Reading a minibinder interface on a Streptomyces recombinase

A loop tryptophan, followed closely by a pair of prolines, was the most distinctive residue of this site on the target, a recombinase family protein from Streptomyces. The binder was a helical miniprotein of 75 residues. However plausible they seem, all structures and binding effects described here were predicted, not measured.

Target sequence: MASTQQDSQPAVPVRAVLYVCCERSLLRPALGAERAEEEGRAFAAERDITILETVTDPYGQPDPARRSGWQRVRELAHLGDIGMVIVRWPPSIAPEMPHDLRRRETSKLKEHGVDVRYSWAPPVAAGRPR

Starting binder: SPEELYRRLFEFLLRLFYREMKDEIEEEYGVKNINEEEFYNLLRRLGYSDEELMDTMMEMLGERGMREFRRDLAQ

The predicted pose of the binder on its target:
């Protein structure tokens, strides 16, 4: 049974999954994943978001629906366990082309009340004045 | 010159970065149909220096970005 009940307790921490899927980097493949996790945890800590689970997929499969980790993200959303998915930036979900894949996945999550948030931020947003 | 090569790399990577990030930046900041120059100017207004942009673009685009740039130079 679908519930239309709105969130009536804004003080309750949002529960999130931290999703990591790093493209090849010029320097090191592992560095990208470490940065994504560090940034994602900082994003959550600054906003009092609870990370219930960190899910990692290897780079290579452009369609998130065919990645085991992203399938787990979908499962958590379906079960109602999370309200947010934290990823570093949009290419971690899917490449720009075909762009429909990103939109498909973010729309499906939103149908379950799950927002996608991007933890990458400009230096000004990270608290350095300009 | 090394300065010219750096500038050309920056401009090339910005084009790729724009392609990857345009739709999400437009959505996040409430802008529509921005071109590459407008996209760059928006990032500058958000506080990115050119140096910080280069670091980000190199990290996101990595080996793919560099390989495409080398192909572009060979033309």
């Amino acid at each position: 049974m679908a519930s239309t009940q709105q969130d009536s307790q804004p003080a309750v921490p949002v529960r999130a999954v931290l999703y990591v899927c790093c493209e090849r980097s010029l320097l090191r493949p592992a560095l990208g994943a470490e940065r994504a996790e560090e940034e994602g945890r900082a994003f959550a800590a600054e906003r009092d978001i609870t990370i219930l689970e960190t899910v990692t997929d290897p780079y290579g499969q452009p369609d998130p629906a065919r990645r085991s980790g992203w399938q787990r993200v979908r499962e958590l959303a379906h079960l109602g366990d999370i309200g947010m998915v934290i990823v570093r930036w949009p290419p971690s979900i899917a490449p720009e082309m075909p762009h429909d894949l990103r939109r498909r996945e973010t729309s499906k999550l939103k149908e379950h009340g799950v927002d996608v948030r991007y933890s990458w931020a400009p230096p000004v947003a990270a608290g350095r004045p300009r | 010159s090394p300065e010219e090569l750096y500038r050309r790399l920056f401009e090339f990577l910005l084009r790729l970065f724009y392609r990857e990030m345009k739709d999400e930046i437009e959505e996040e900041y409430g802008v529509k149909n921005i071109n590459e120059e407008e996209f760059y100017n928006l990032l500058r207004r958000l506080g990115y220096s050119d140096e910080e942009l280069m670091d980000t673009m190199m990290e996101m685009l990595g080996e793919r970005g560099m390989r495409e740039f080398r192909r572009d130079l060979a033309q």

At the start, binder helices 1 and 3 lay against target W120 and the W89, P90, P91 stretch, while binder glutamates paired with nearby target arginines. Each design was made by editing the template, meaning the best binder so far, and was compared with it.

The first design was F17L/E59M. Binder F17 had rested on target W120, while E59 had touched target W89 and formed salt bridges with R35 and R88. Predicted affinity fell, and no reliable binding mode emerged. Losing either the aromatic ring or the charge could have been responsible.

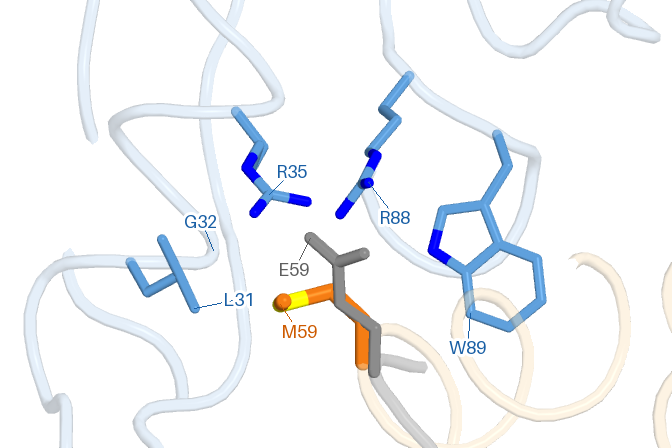
E59M is shown with the old side chain in gray, the new one in orange, and target residues including R35, R88 and W89 in blue. Dashes in these pictures mark polar contacts in a single prediction; the text goes by what most predictions agree on, which may be fewer bonds.

G62T replaced a helix 3 glycine that had no lasting target contact. The design was inferior by the score and could not be placed with confidence, so contacts offered no explanation.

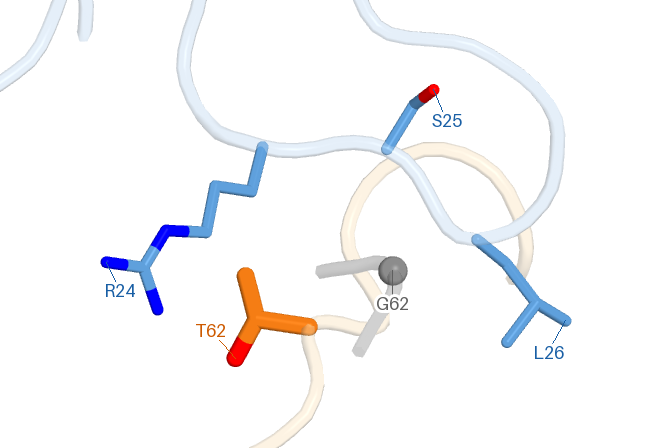
G62T is overlaid on the template pose near target R24, S25 and L26.

E59A trimmed the glutamate that had bridged target R35 and R88 beside W89. The edit was computed to be unfavorable, and the pose became uncertain. Alanine has neither the reach nor the charge to pair with arginines, which probably accounted for the loss.

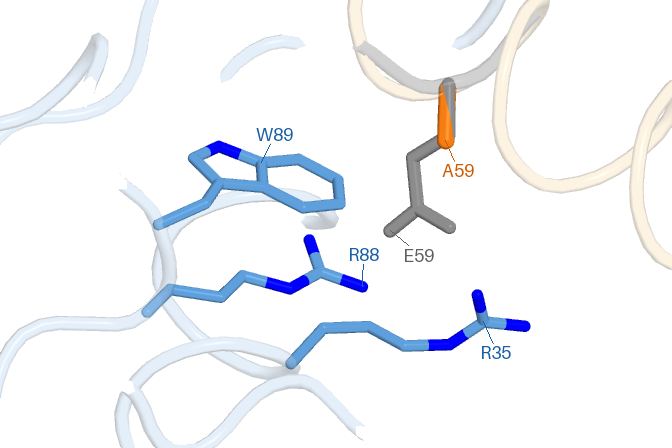
E59A is overlaid on the template pose beside target R35, R88 and W89.

M21I/M60I changed two methionines, the first lying against target P90 and W120, the second against W89 and P91. The modelled interaction got weaker, with no dependable arrangement of the chains. Branched isoleucine may have fitted these rings less readily than flexible methionine, though neither edit was tested alone.

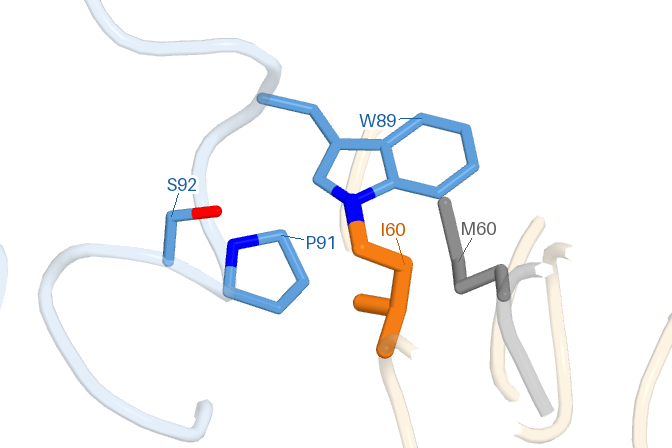
M60I appears with target W89, P91 and S92.

E59K/G62W reversed the charge facing target R35 and R88 and enlarged the glycine that had no steady partner. Predicted affinity dropped, and the binder's position was unresolved. Repulsion between lysine and the arginines was a plausible cause, but the tryptophan could also have contributed.

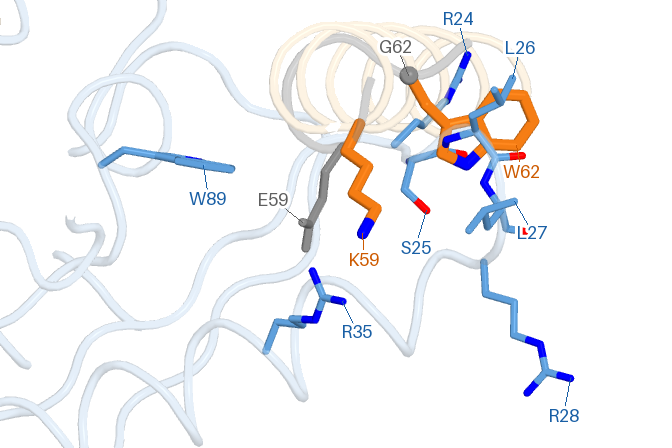
E59K/G62W is overlaid on the template pose near target residues including L26, R28, R35 and W89.

M58W put a large ring at a helix 3 position without a regular target contact. It proved inferior by the score. No trustworthy pose resulted, and the cause remained unclear.

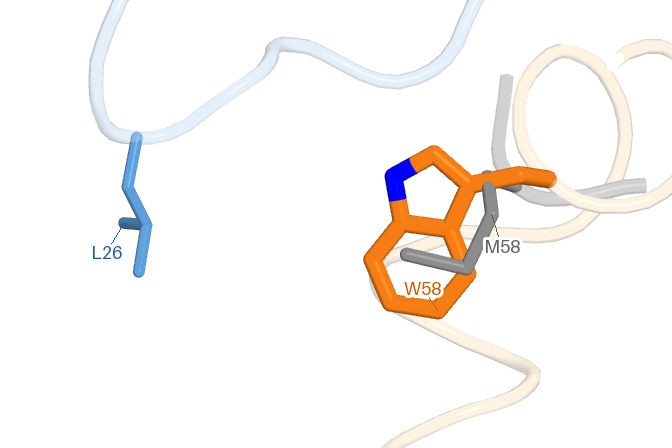
M58W is drawn beside target L26.

R19K kept the positive charge of a helix 1 residue that had only grazed target E96. It was computed to be unfavorable and left the docking uncertain. So faint a contact did little to explain this.

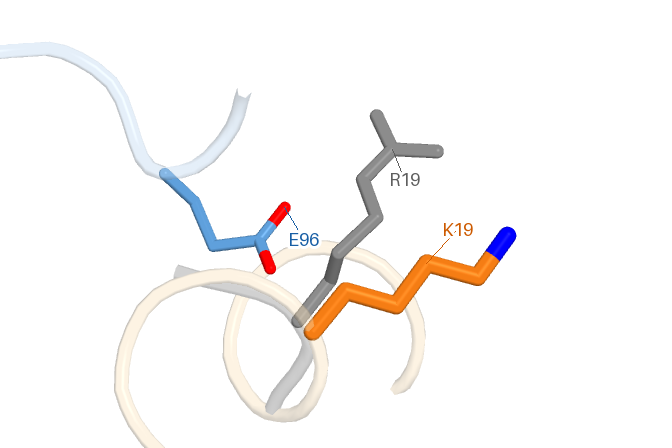
R19K is overlaid on the template pose near target E96.

F17H/M21G altered two helix 1 residues that had leaned on target W120, with M21 also reaching P90. The modelled interaction weakened, and no convincing complex formed. A more polar ring and a deleted side chain presumably reduced nonpolar cover, and glycine may also have loosened the helix.

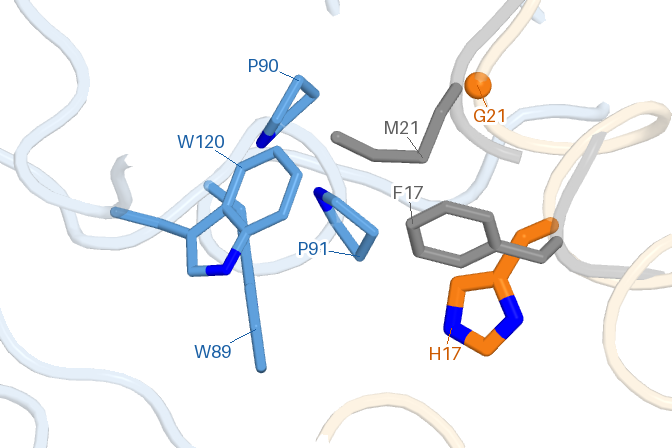
F17H/M21G is overlaid on the template pose with target W89, P90, P91 and W120.

Y48M/D55E paired a loop edit with one in helix 3. Binder Y48 had hydrogen-bonded to target W120 and lain against W120, P122 and P123, whereas D55 had no stable partner. Predicted affinity rose sharply, and this design became the template. M48 kept the packing without the hydrogen bond, and E55 formed a salt bridge with target R35. Elsewhere, binder F17 and E20 gained contact with target W89, while M21 and M60 lost proline contacts. A more adaptable loop residue, a longer acid, or both may have helped.

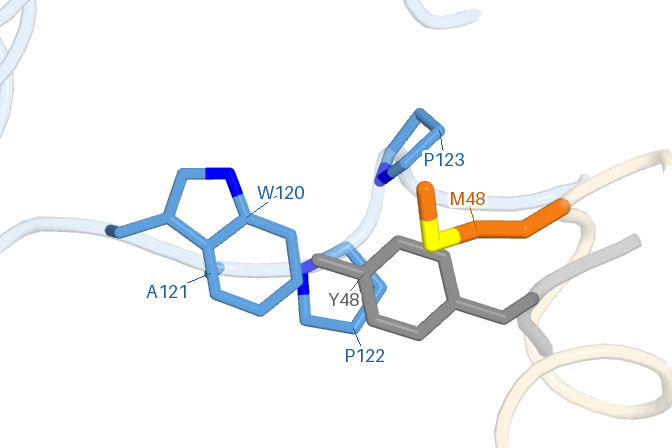
Y48M is shown against target W120, A121, P122 and P123.

E28R reversed the charge of a helix 1 residue that had made no consistent target contact. The design was superior by the score and was carried forward. R28 lay against target F43 and A121 and hydrogen-bonded to the backbone of Y118 and W120. Arginine offers both a long packing surface and donors for backbone carbonyls, which apparently outweighed its closeness to the positive target R47.

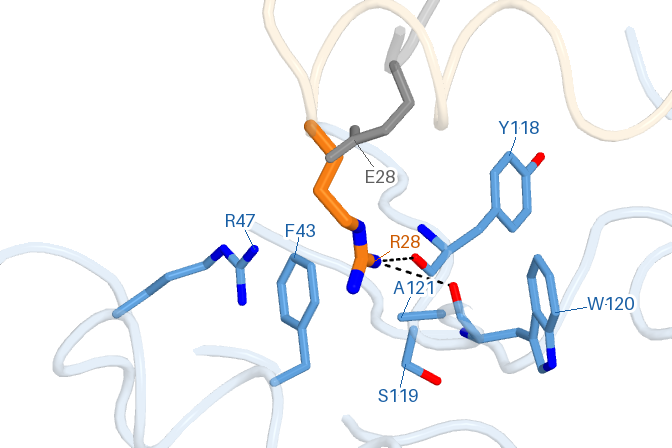
E28R appears among target F43, R47 and Y118 through A121.

L61Y replaced a helix 3 leucine that had just brushed target E23. Predicted affinity fell. The tyrosine made the same marginal contact, leaving no evident reason at the interface.

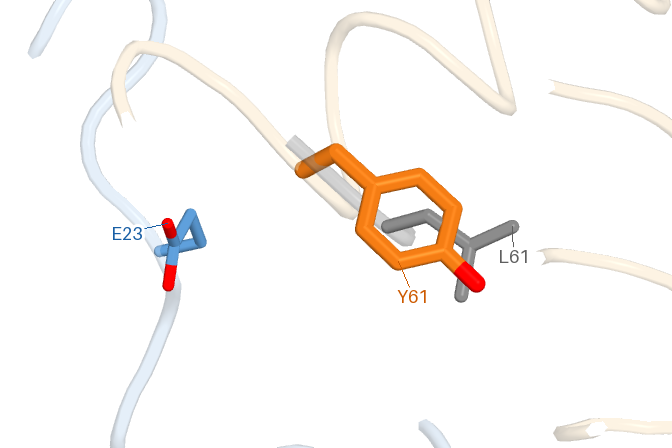
L61Y is drawn near target E23.

R28W exchanged the arginine that had reached target F43, A121 and the nearby backbone. The modelled interaction got much weaker. W28 touched target W120 and P129 instead, while binder E59 and M60 lost packing on target W89 and P91, respectively. Aromatic bulk seemed unable to replace arginine's reach and hydrogen bonds.

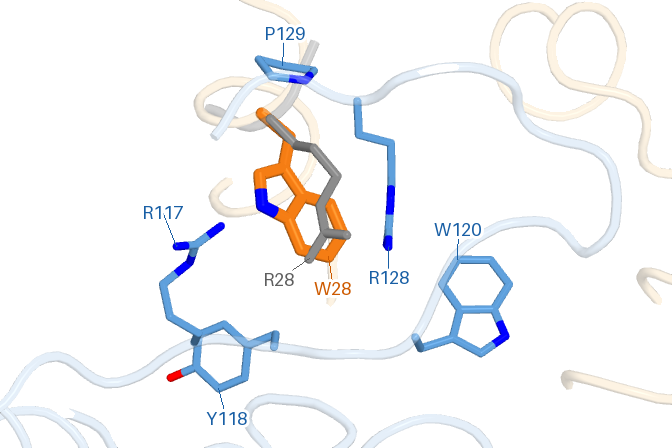
R28W is shown near target Y118, W120 and P129, with the template overlaid on the new pose.

E59K, now alone, changed the glutamate paired with target R35 and R88. It was computed to be strongly unfavorable. K59 still touched target W89, but both salt bridges were gone and its positive charge sat near R35. Together with the alanine and methionine designs, this suggested that the position needed a negative charge.

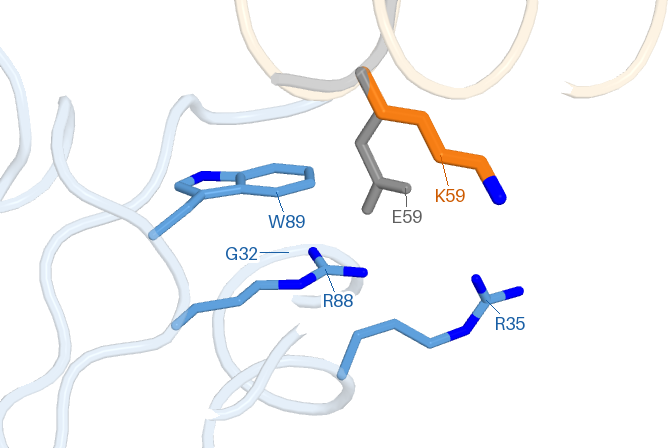
E59K appears with target G32, R35, R88 and W89.

E20V replaced a helix 1 glutamate that had touched target P91 and formed a salt bridge with R102. The design was inferior by the score. Valine met target P90 and E96, but this packing probably could not repay the lost charge pair.

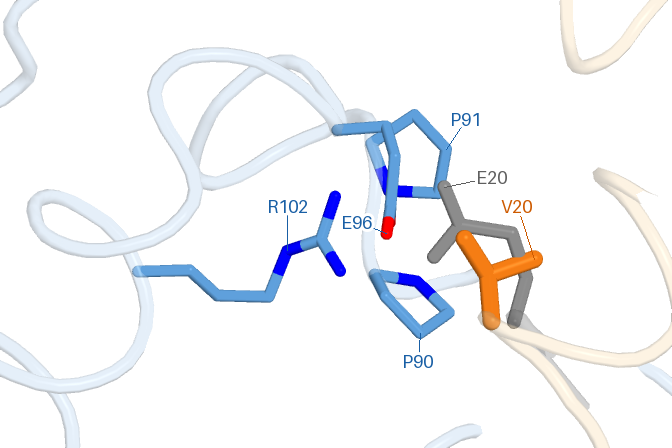
E20V is shown among target P90, P91, E96 and R102.

E27K/R64L edited two peripheral residues: E27 had skimmed target R117, and R64 had skimmed target E23 and P95. The modelled interaction got stronger, making this the template. L64 settled against target P95 and E96, and K27 lay along target R117 despite their like charges. Binder E24 also gained packing on that arginine, and R28 bonded to the backbone of target S119. Leucine against proline was a plausible benefit, but the edits were not separated.

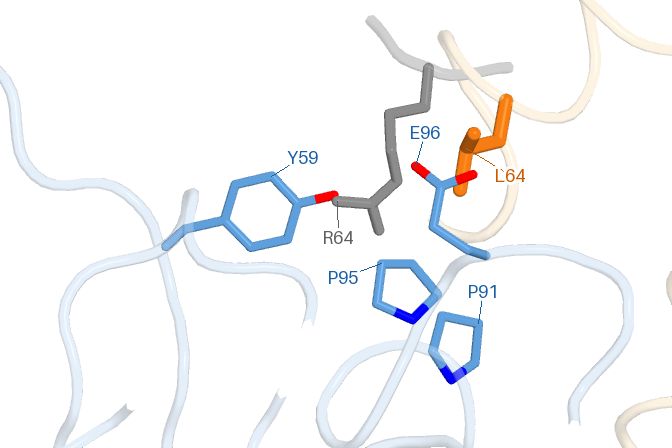
R64L is drawn with target Y59, P91, P95 and E96.

M48L changed the loop methionine that had spanned target W120, P122 and P123. Predicted affinity fell steeply. Leucine kept W120 and P123 but missed P122, and packing around target W89 to P91 rearranged. The shorter, branched chain probably fitted the loop poorly. Touching P122 was unlikely to be the whole story, since tyrosine had done so too.

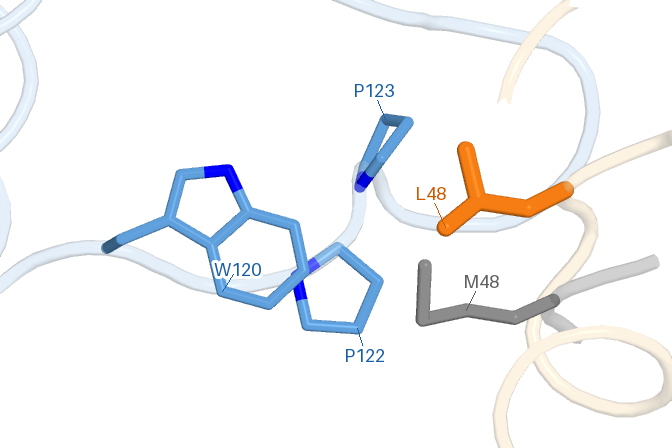
M48L appears beside target W120, P122 and P123.

M60Y replaced the methionine resting on target W89 and P91. The edit was computed to be unfavorable. Tyrosine kept both partners and added target P90, but binder E20 lost its contact with P91. The rigid ring may have crowded its surroundings, a reminder that added contacts need not improve a fit.

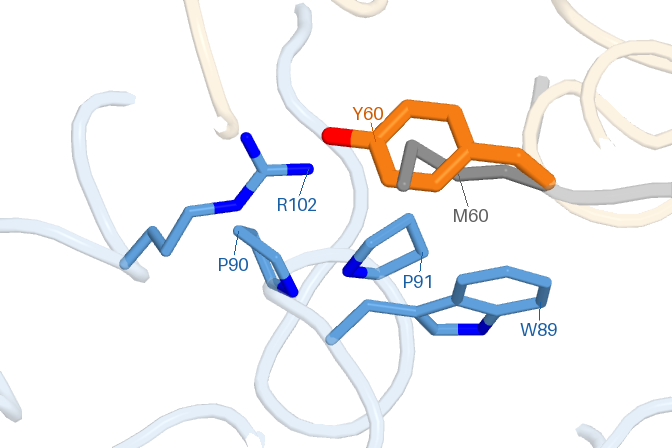
M60Y is shown with target W89, P90, P91 and R102.

The best design overall carried E27K/E28R/Y48M/D55E/R64L. It was far superior to the start by the score, and its interface was predicted with confidence.

Final binder: SPEELYRRLFEFLLRLFYREMKDEIEKRYGVKNINEEEFYNLLRRLGMSDEELMETMMEMLGELGMREFRRDLAQ

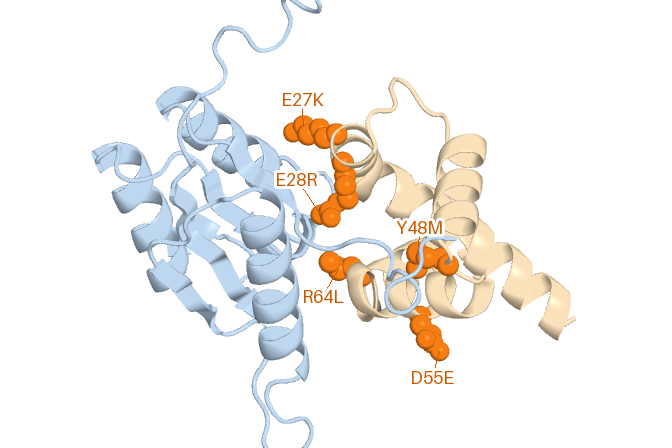
The final complex is shown with the target in pale blue, the binder in pale orange, and side chains changed from the start as orange spheres.

The predictions favored a binder that covered the target's tryptophans and prolines with nonpolar side chains, particularly flexible methionines: M48 against target W120, P122 and P123, and M60 against W89 and P91. Binder F17, M21 and L64 extended that surface, although they, like K27 and E55, were tested only in paired edits. Around it, the predictions favored glutamate at binder position 59 for target R35 and R88, glutamate at 20 for target R102, and arginine at 28 for target F43 and the backbone near Y118. They disfavored removing those acids, especially placing a positive charge at 59, as well as leucine at 48 and the bulky rings tried at 28 and 60.